# A minibinder against an archaeal 2Fe-2S ferredoxin

The target was an archaeal 2Fe-2S ferredoxin, or possibly one domain of it, and the binder an 87-residue miniprotein.

Target sequence: MAGDGTTVTDPKGRPQPGYERHVFICGHERPPDAARPCCAGRDSLAVLKQMKATAREAGLTGVRVQKSGCLDFCENGISCVVYPEGVWYRIADPERDVPEIIERHLRHGEVVERCLMKF

Starting binder: GYRVRFRVEIEFTEPGGSEPVRRDVFDEEFWFDDDDDDDPDDVAMSYVLFKAEFLSRRLGLKALARLYDADGDFVLEVRLDRPFELQ

Backbone model:
């Protein structure tokens, strides 16, 4: 999504999505012989699917959840970033963390401090 | 499922500068379930925006990113006139 000072030039003039919040979840898959594992080895695609379903069931029509490739912060869980705020979460316990992020952050705009990623 | 391939090329320039100081290339291949409701074109466009913004902010640099499809054809470009800042 375009921000301040961002220009998108698309010769086909494709419309940009009008989402209130955009969630990116690390979903990069590496070949089986890759030297460094990424979030795919932590079942990140299952978490992506869970979060999409949970947001849909919660009726959140202004939220997009998508994969983002490797985000390089996979050591203690699955990386998740929420825009426009730029808030980074570590999802260590999806059964607990995903519903809380959906209801507190995506519905009510409240940062879930418990899940914040420590850099 | 199916796979969608695309390439993103990003040039980074210092604030106030005109010549690139860094160039990154990302050859991506994303896997989609057959029941995935994402439009692969939307995913690629969002990816290039996100990648440019994320790296621009982390590096403190302006960015010019170009998206190419699996055939190597130019799709669109994203220009950040200043290092990306959160609102």
């Amino acid at each position: 999504m375009a921000g301040d000072g961002t220009t998108v030039t698309d010769p086909k003039g494709r419309p940009q999505p009008g989402y209130e919040r955009h969630v990116f979840i690390c979903g990069h898959e590496r070949p089986p012989d890759a030297a460094r594992p990424c979030c795919a080895g932590r079942d990140s695609l299952a978490v992506l699917k869970q979060m999409k379903a949970t947001a849909r069931e919660a009726g959140l029509t202004g939220v997009r959840v998508q994969k983002s490739g490797c985000l390089d912060f996979c050591e203690n869980g699955i990386s998740c970033v929420v825009y426009p705020e730029g808030v980074w979460y570590r999802i260590a316990d999806p059964e607990r963390d995903v519903p809380e992020i959906i209801e507190r952050h995506l519905r009510h705009g409240e940062v879930v401090e418990r899940c914040l990623m420590k850099f | 499922g199916y796979r969608v391939r695309f390439r993103v090329e990003i040039e980074f320039t210092e604030p106030g500068g005109s010549e690139p100081v860094r160039r990154d290339v990302f050859d991506e291949e994303f896997w989609f379930d057959d029941d995935d409701d994402d439009d692969p074109d939307d995913v690629a466009m969002s990816y290039v925006l996100f990648k440019a913004e994320f790296l621009s902010r982390r590096l403190g640099l302006k960015a010019l990113a170009r998206l190419y499809d699996a055939d190597g054809d130019f799709v669109l470009e994203v220009r950040l006139d200043r290092p990306f800042e959160l609102q």

The site spanned the target's N-terminal strand (T6 to T9), a surface around F24 and Y83, and the strand from R64 to S68. The starting binder met these with strand 4, helix 1 and strand 2, respectively, while an acidic loop faced target lysines and arginines. All structures and binding outcomes here were computer predictions, not measurements. Each variant was compared with the baseline, the best design up to that point.

## The strand edges and helix 1

The model suggested that E to I at position 28, with R to E at position 79, raised affinity. The pose shifted. Binder I28 grazed target S68 to L71, neighbouring E29 gained a backbone hydrogen bond to target G69, and binder F30 settled against F24 and Q66. Position 79 kept its backbone pairing with target T7. Neither change was tested alone, and together they formed the new baseline.

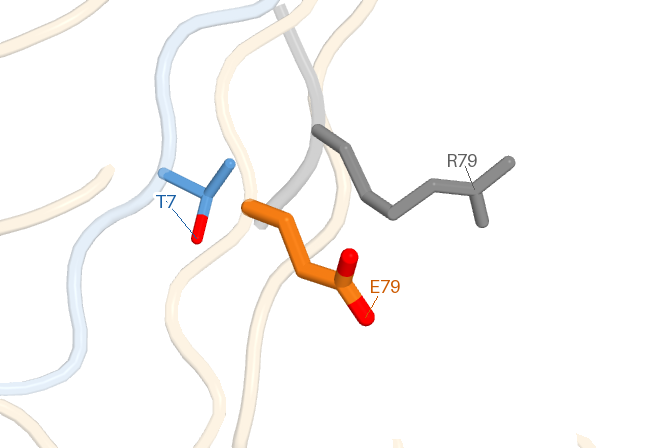
R to E at position 79 beside target T7, with the old side chain gray, the new one orange and target residues blue. In every panel, a dashed line is a polar contact in that particular model; a bond that most other predictions lack is treated as absent in the text.

A note on L to F at position 49: it weakened predicted affinity. The helix leucine had only brushed the target. Phenylalanine packed on target T6, but binder R82 lost its salt bridge to D4, so the ring may have disturbed the target's N-terminal segment. Leucine stayed.

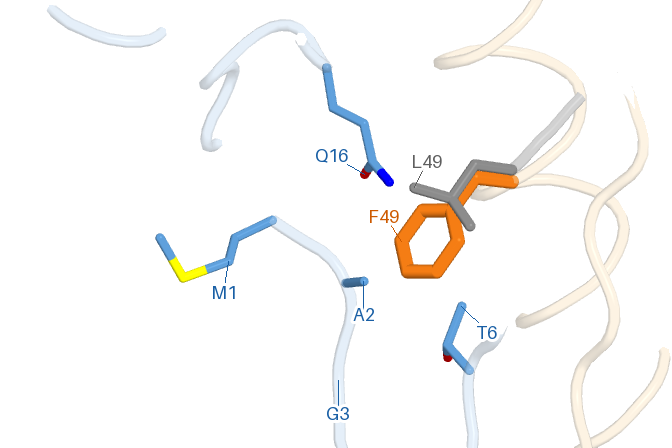
L to F at position 49, with target M1, A2, G3, T6 and Q16.

Swapped into the baseline, M to F at position 45, F to H at position 50 and E to R at position 53 boosted modelled binding. All sat on helix 1. F45 covered target V8, Q16 and P17, where methionine had met R14 and Q16. H50 kept the contacts with target Y83 and P84 but left H22. Binder E53 had hardly reached the target, whereas R53 paired with D4 and hydrogen-bonded to T6, plausibly a better charge match. All three were carried forward, their separate shares unknown.

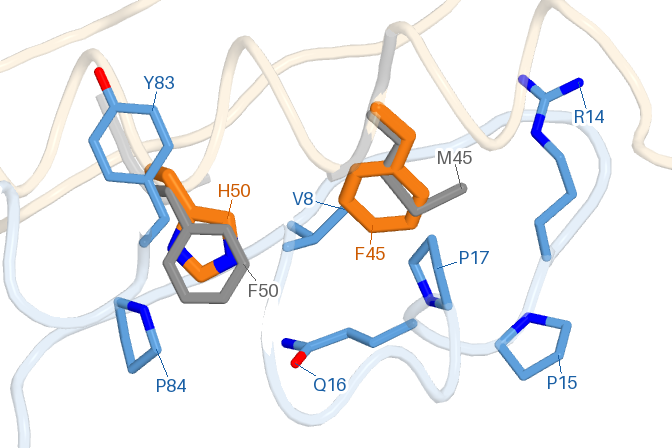
M to F at position 45 and F to H at position 50, with target V8, Q16, P17, Y83 and P84.

S to H at position 46, L to T at position 80 and R to Y at position 82 merited a look: together they sharply impaired predicted binding. In the helix, H46 still hydrogen-bonded to target H22 but lost Y19. On strand 4, T80 loosened leucine's contact with target T6, and loop residue Y82 gave up arginine's hold on G3 and D4. Any of these could have mattered, and none was kept.

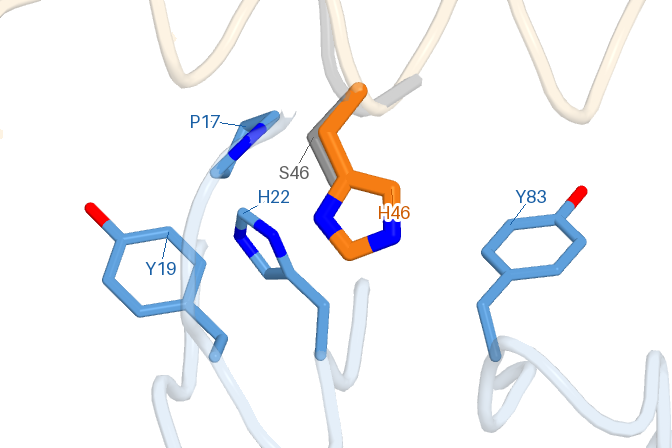
S to H at position 46, with target P17, Y19, H22 and Y83.

## Around target F24 and Y83

With E to R at position 14, I to V at position 28 and Y to W at position 47, the binder was predicted to bind more loosely. Loop position 14 made no steady contact either way. The shorter V28 lost isoleucine's packing on target S68, while W47 lay on F24 as tyrosine had. The baseline stood.

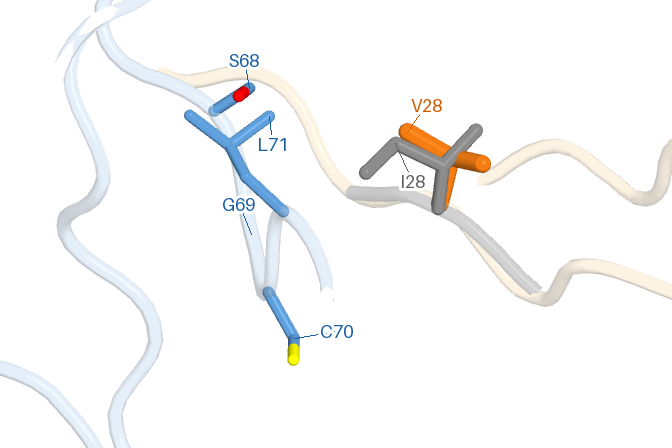
I to V at position 28, with target S68, G69, C70 and L71.

For Y to W at position 47 alone, computed binding moved downward. This helix change could therefore have contributed to the previous result. Both rings packed on target F24, so the contacts did not explain the drop. Tyrosine was retained.

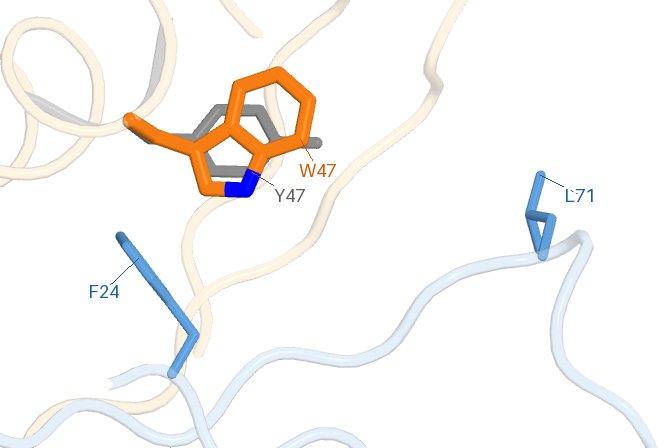
Y to W at position 47, with target F24 and L71.

The model suggested that R to H at position 57 left affinity about where it was. This helix arginine had only skimmed target E85, so there was apparently little to lose when histidine made no steady contact. The change was not kept.

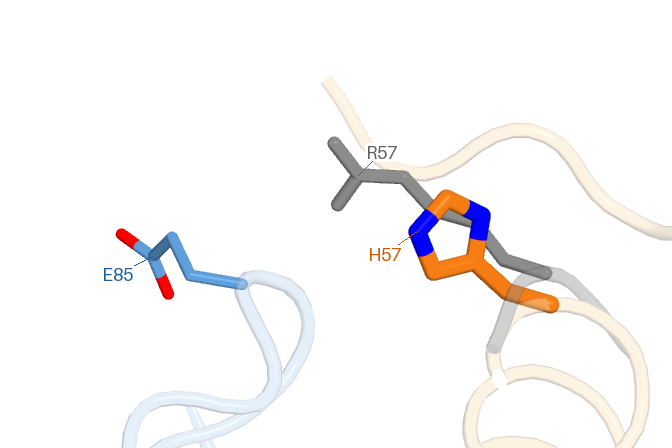
R to H at position 57, with target E85.

A note on D to G at position 41 with L to K at position 49: the pair lowered predicted affinity. Glycine removed a salt bridge to target R14, and lysine lost leucine's packing on Q16. Glycine also tends to destabilize helices, a possible further cost. Both were discarded.

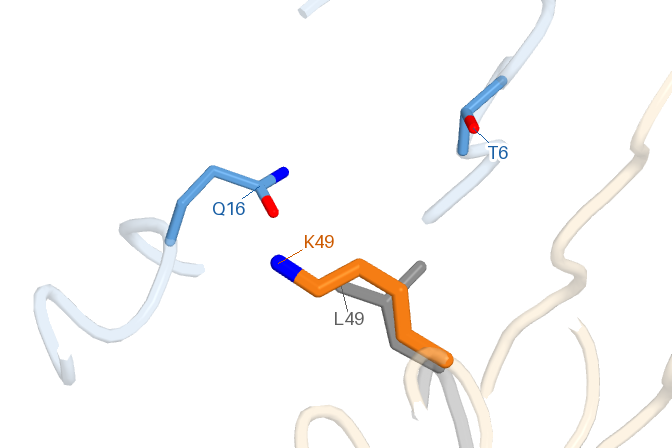
L to K at position 49, with target T6 and Q16.

Introduced into the baseline, F to E at position 54 strengthened modelled binding. The helix phenylalanine had rested on target Y83 and G86. Glutamate still packed on Y83 and added hydrogen bonds to Y83 and W88. Tyrosine and tryptophan both carry hydrogen-bond donors, which probably made a carboxylate a good partner. This variant became the baseline.

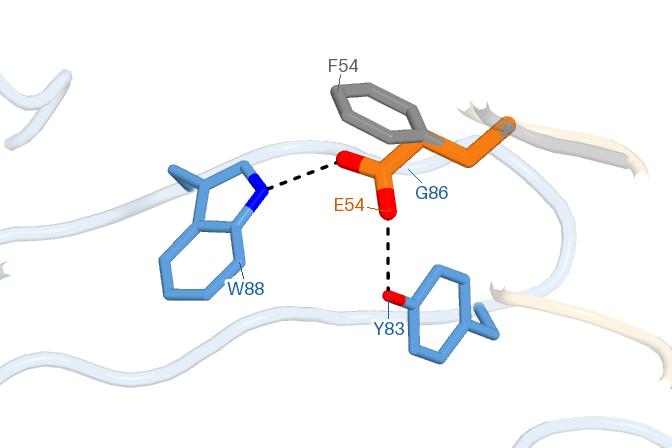
F to E at position 54, with target Y83, G86 and W88.

## The binder's loops and sheet

F to W at position 74 merited a look: it did not appreciably move predicted binding. The larger loop residue kept target P11 and also reached T9, but the extra contact brought no evident benefit. Phenylalanine stayed.

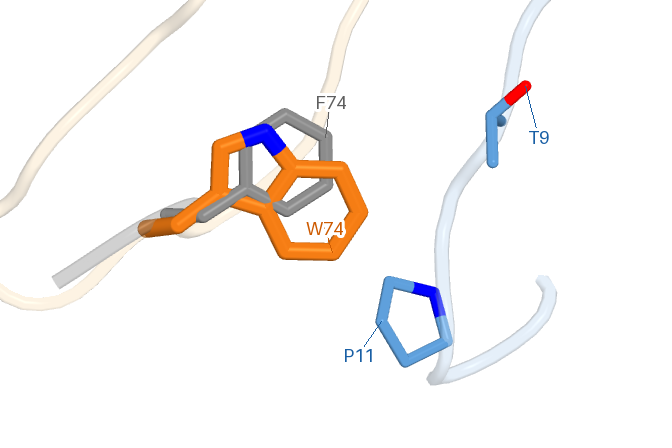
F to W at position 74, with target T9 and P11.

With D to L at position 36 and S to T at position 46, the binder was expected to bind far more loosely. The loop lost D36's salt bridge to target R64. Binder T46 packed on P17, H22 and F24 but lacked serine's hydrogen bond to H22, and binder F30 and W31 lost their contacts with Q66. Both variants that enlarged position 46 fared badly, hinting at limited room, though both carried other changes. The baseline stood.

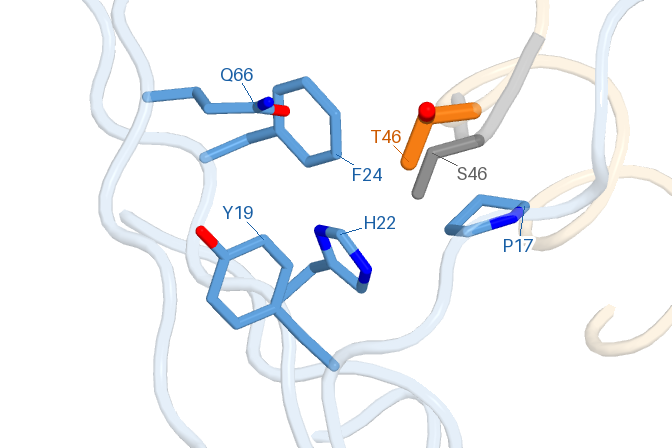
S to T at position 46, with target P17, Y19, H22, F24 and Q66.

For D to S at position 33, D to E at position 38 and E to R at position 77, computed binding moved steeply downward. In the baseline, loop residues D33 and D38 had paired with target K52 and R64, and E77 had bonded to T9 through its backbone. The variant could not be placed reliably on the target, leaving the cause unclear, and it was dropped.

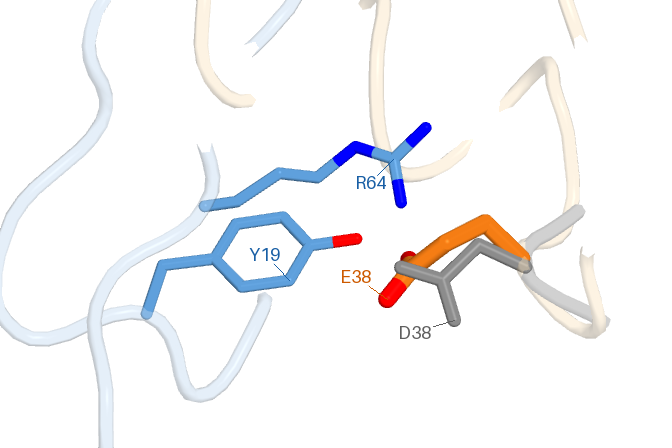
D to E at position 38, laid onto the earlier design's pose, with target Y19 and R64.

The model suggested that F to Y at position 30 reduced affinity. Both rings packed from strand 2 onto target F24, Q66 and S68, and binder K51 gained a salt bridge to D72. The contacts did not account for the loss, though burying a hydroxyl might have been costly. Phenylalanine was retained.

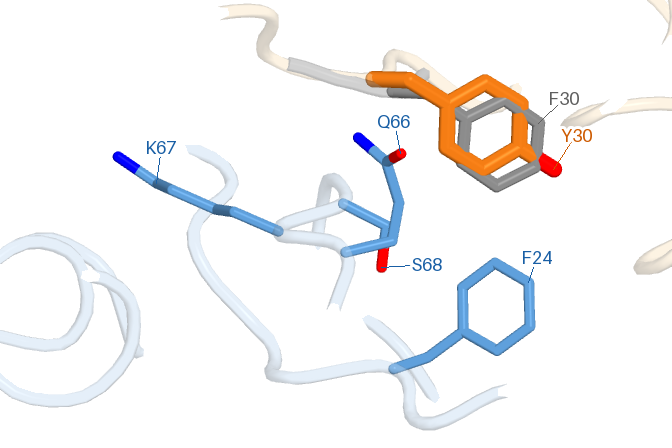
F to Y at position 30, with target F24, Q66, K67 and S68.

A note on R to T at position 3: it left predicted affinity essentially as it was. Strand 1 lost its salt bridge to target E29, which therefore seemed dispensable. The baseline kept arginine.

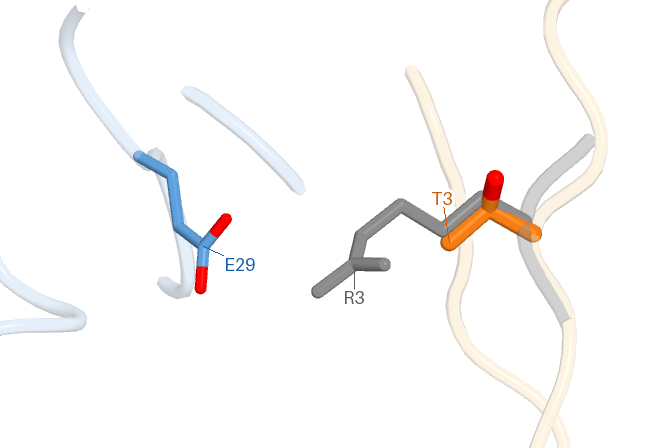
R to T at position 3, with target E29.

## Polar contacts of the helix and loops

Swapped into the baseline, R to A at position 53 and F to E at position 84 severely impaired modelled binding. Alanine lost the contacts with target D4 and T6, loop residue E84 lost phenylalanine's packing on D4, and binder R82 let go of G3 and D4. Removing a positive charge and adding a negative one near an aspartate probably released this segment. Neither change was kept.

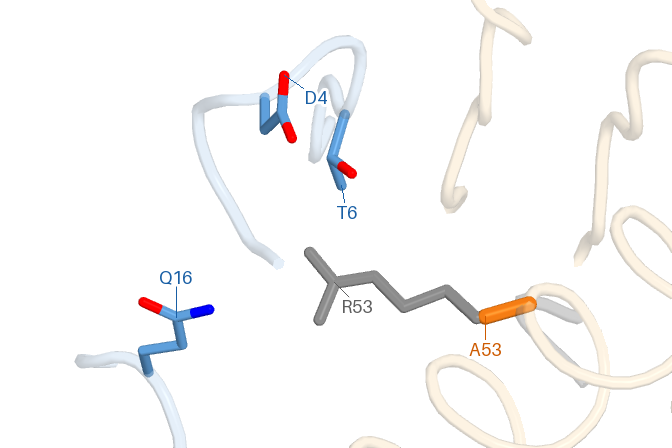
R to A at position 53, with target D4, T6 and Q16.

E to M at position 54 merited a look: it weakened predicted binding. Methionine packed on target Y83 and G86, much as phenylalanine had, without the hydrogen bonds to Y83 and W88. Both nonpolar residues thus trailed glutamate, supporting a role for those bonds. Glutamate stayed.

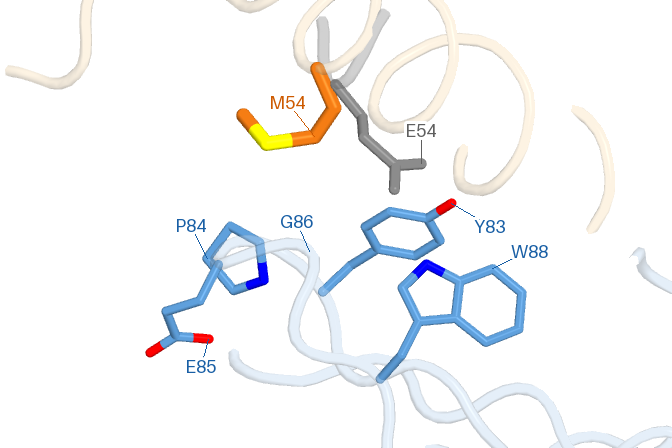
E to M at position 54, with target Y83, P84, E85, G86 and W88.

With D to V at position 38, the binder was predicted to bind more tightly. This loop valine gave up a salt bridge to target R64 and a hydrogen bond to Y19, but still packed on R64. Binder F32 gained contact with Q66, and K51 paired with D72. With binder D36 already serving R64, a second acid may have been unnecessary in so negative a loop. Valine joined the baseline.

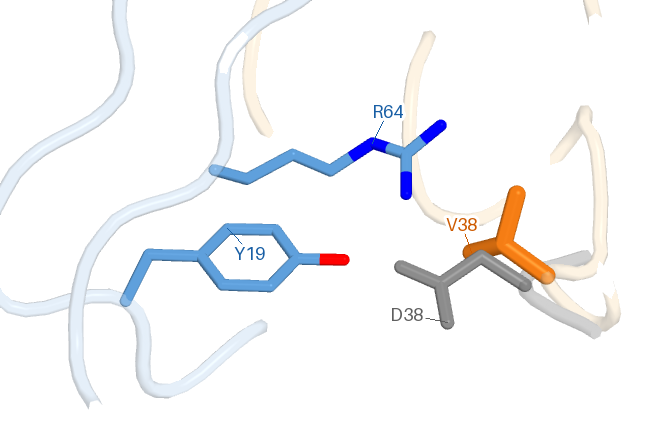
D to V at position 38, with target Y19 and R64.

For R to V at position 58, computed binding showed no clear movement. The helix lost a hydrogen bond to the backbone of target G86, and binder K51 lost D72, suggesting that neither contact was essential. Arginine was retained.

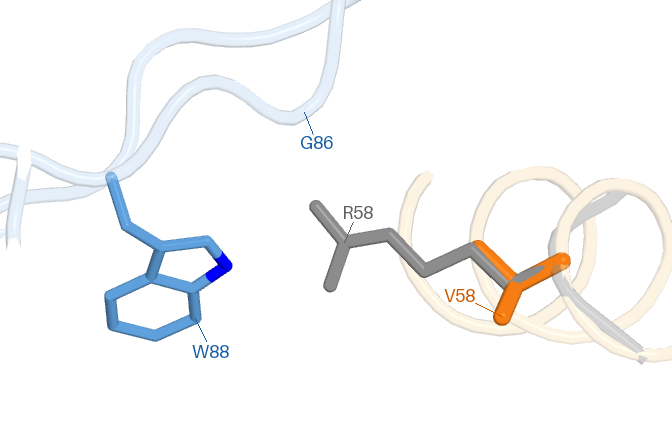
R to V at position 58, with target G86 and W88.

## The whole interface

The best design carried I28, V38, F45, H50, R53, E54 and E79. It was predicted to bind far better than the start, with a confidently modelled interface.

Final binder: GYRVRFRVEIEFTEPGGSEPVRRDVFDIEFWFDDDDDVDPDDVAFSYVLHKARELSRRLGLKALARLYDADGDFVLEVELDRPFELQ

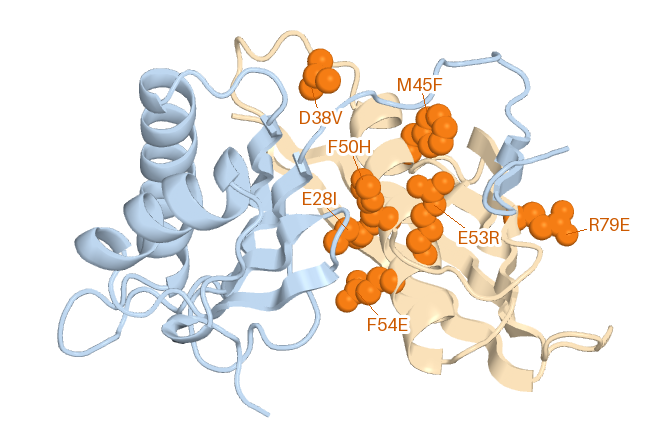
The final complex, with the target pale blue, the binder pale orange and side chains that differ from the start as orange spheres.

The predictions favored backbone pairing on two sides: binder E29 and W31 with target G69 and K67, and binder positions 77, 79 and 81 with T9, T7 and G5. Around target F24, they preferred phenylalanine at binder position 30 and tyrosine at 47. Single changes also supported leucine at 49, a hydrogen-bond acceptor at 54 facing Y83 and W88, and a small nonpolar side chain at 38 against R64.

Less directly, grouped changes favored isoleucine at 28, an aromatic at 45, serine at 46, histidine at 50, an acid at 36, and arginines at 53 and 82 near target D4. Binder positions 3, 57, 58 and 74 tolerated the substitutions tried. The predictions argued against enlarging positions 30, 47 or 49, returning 54 to a nonpolar residue, or stripping the contacts around target D4 and T6.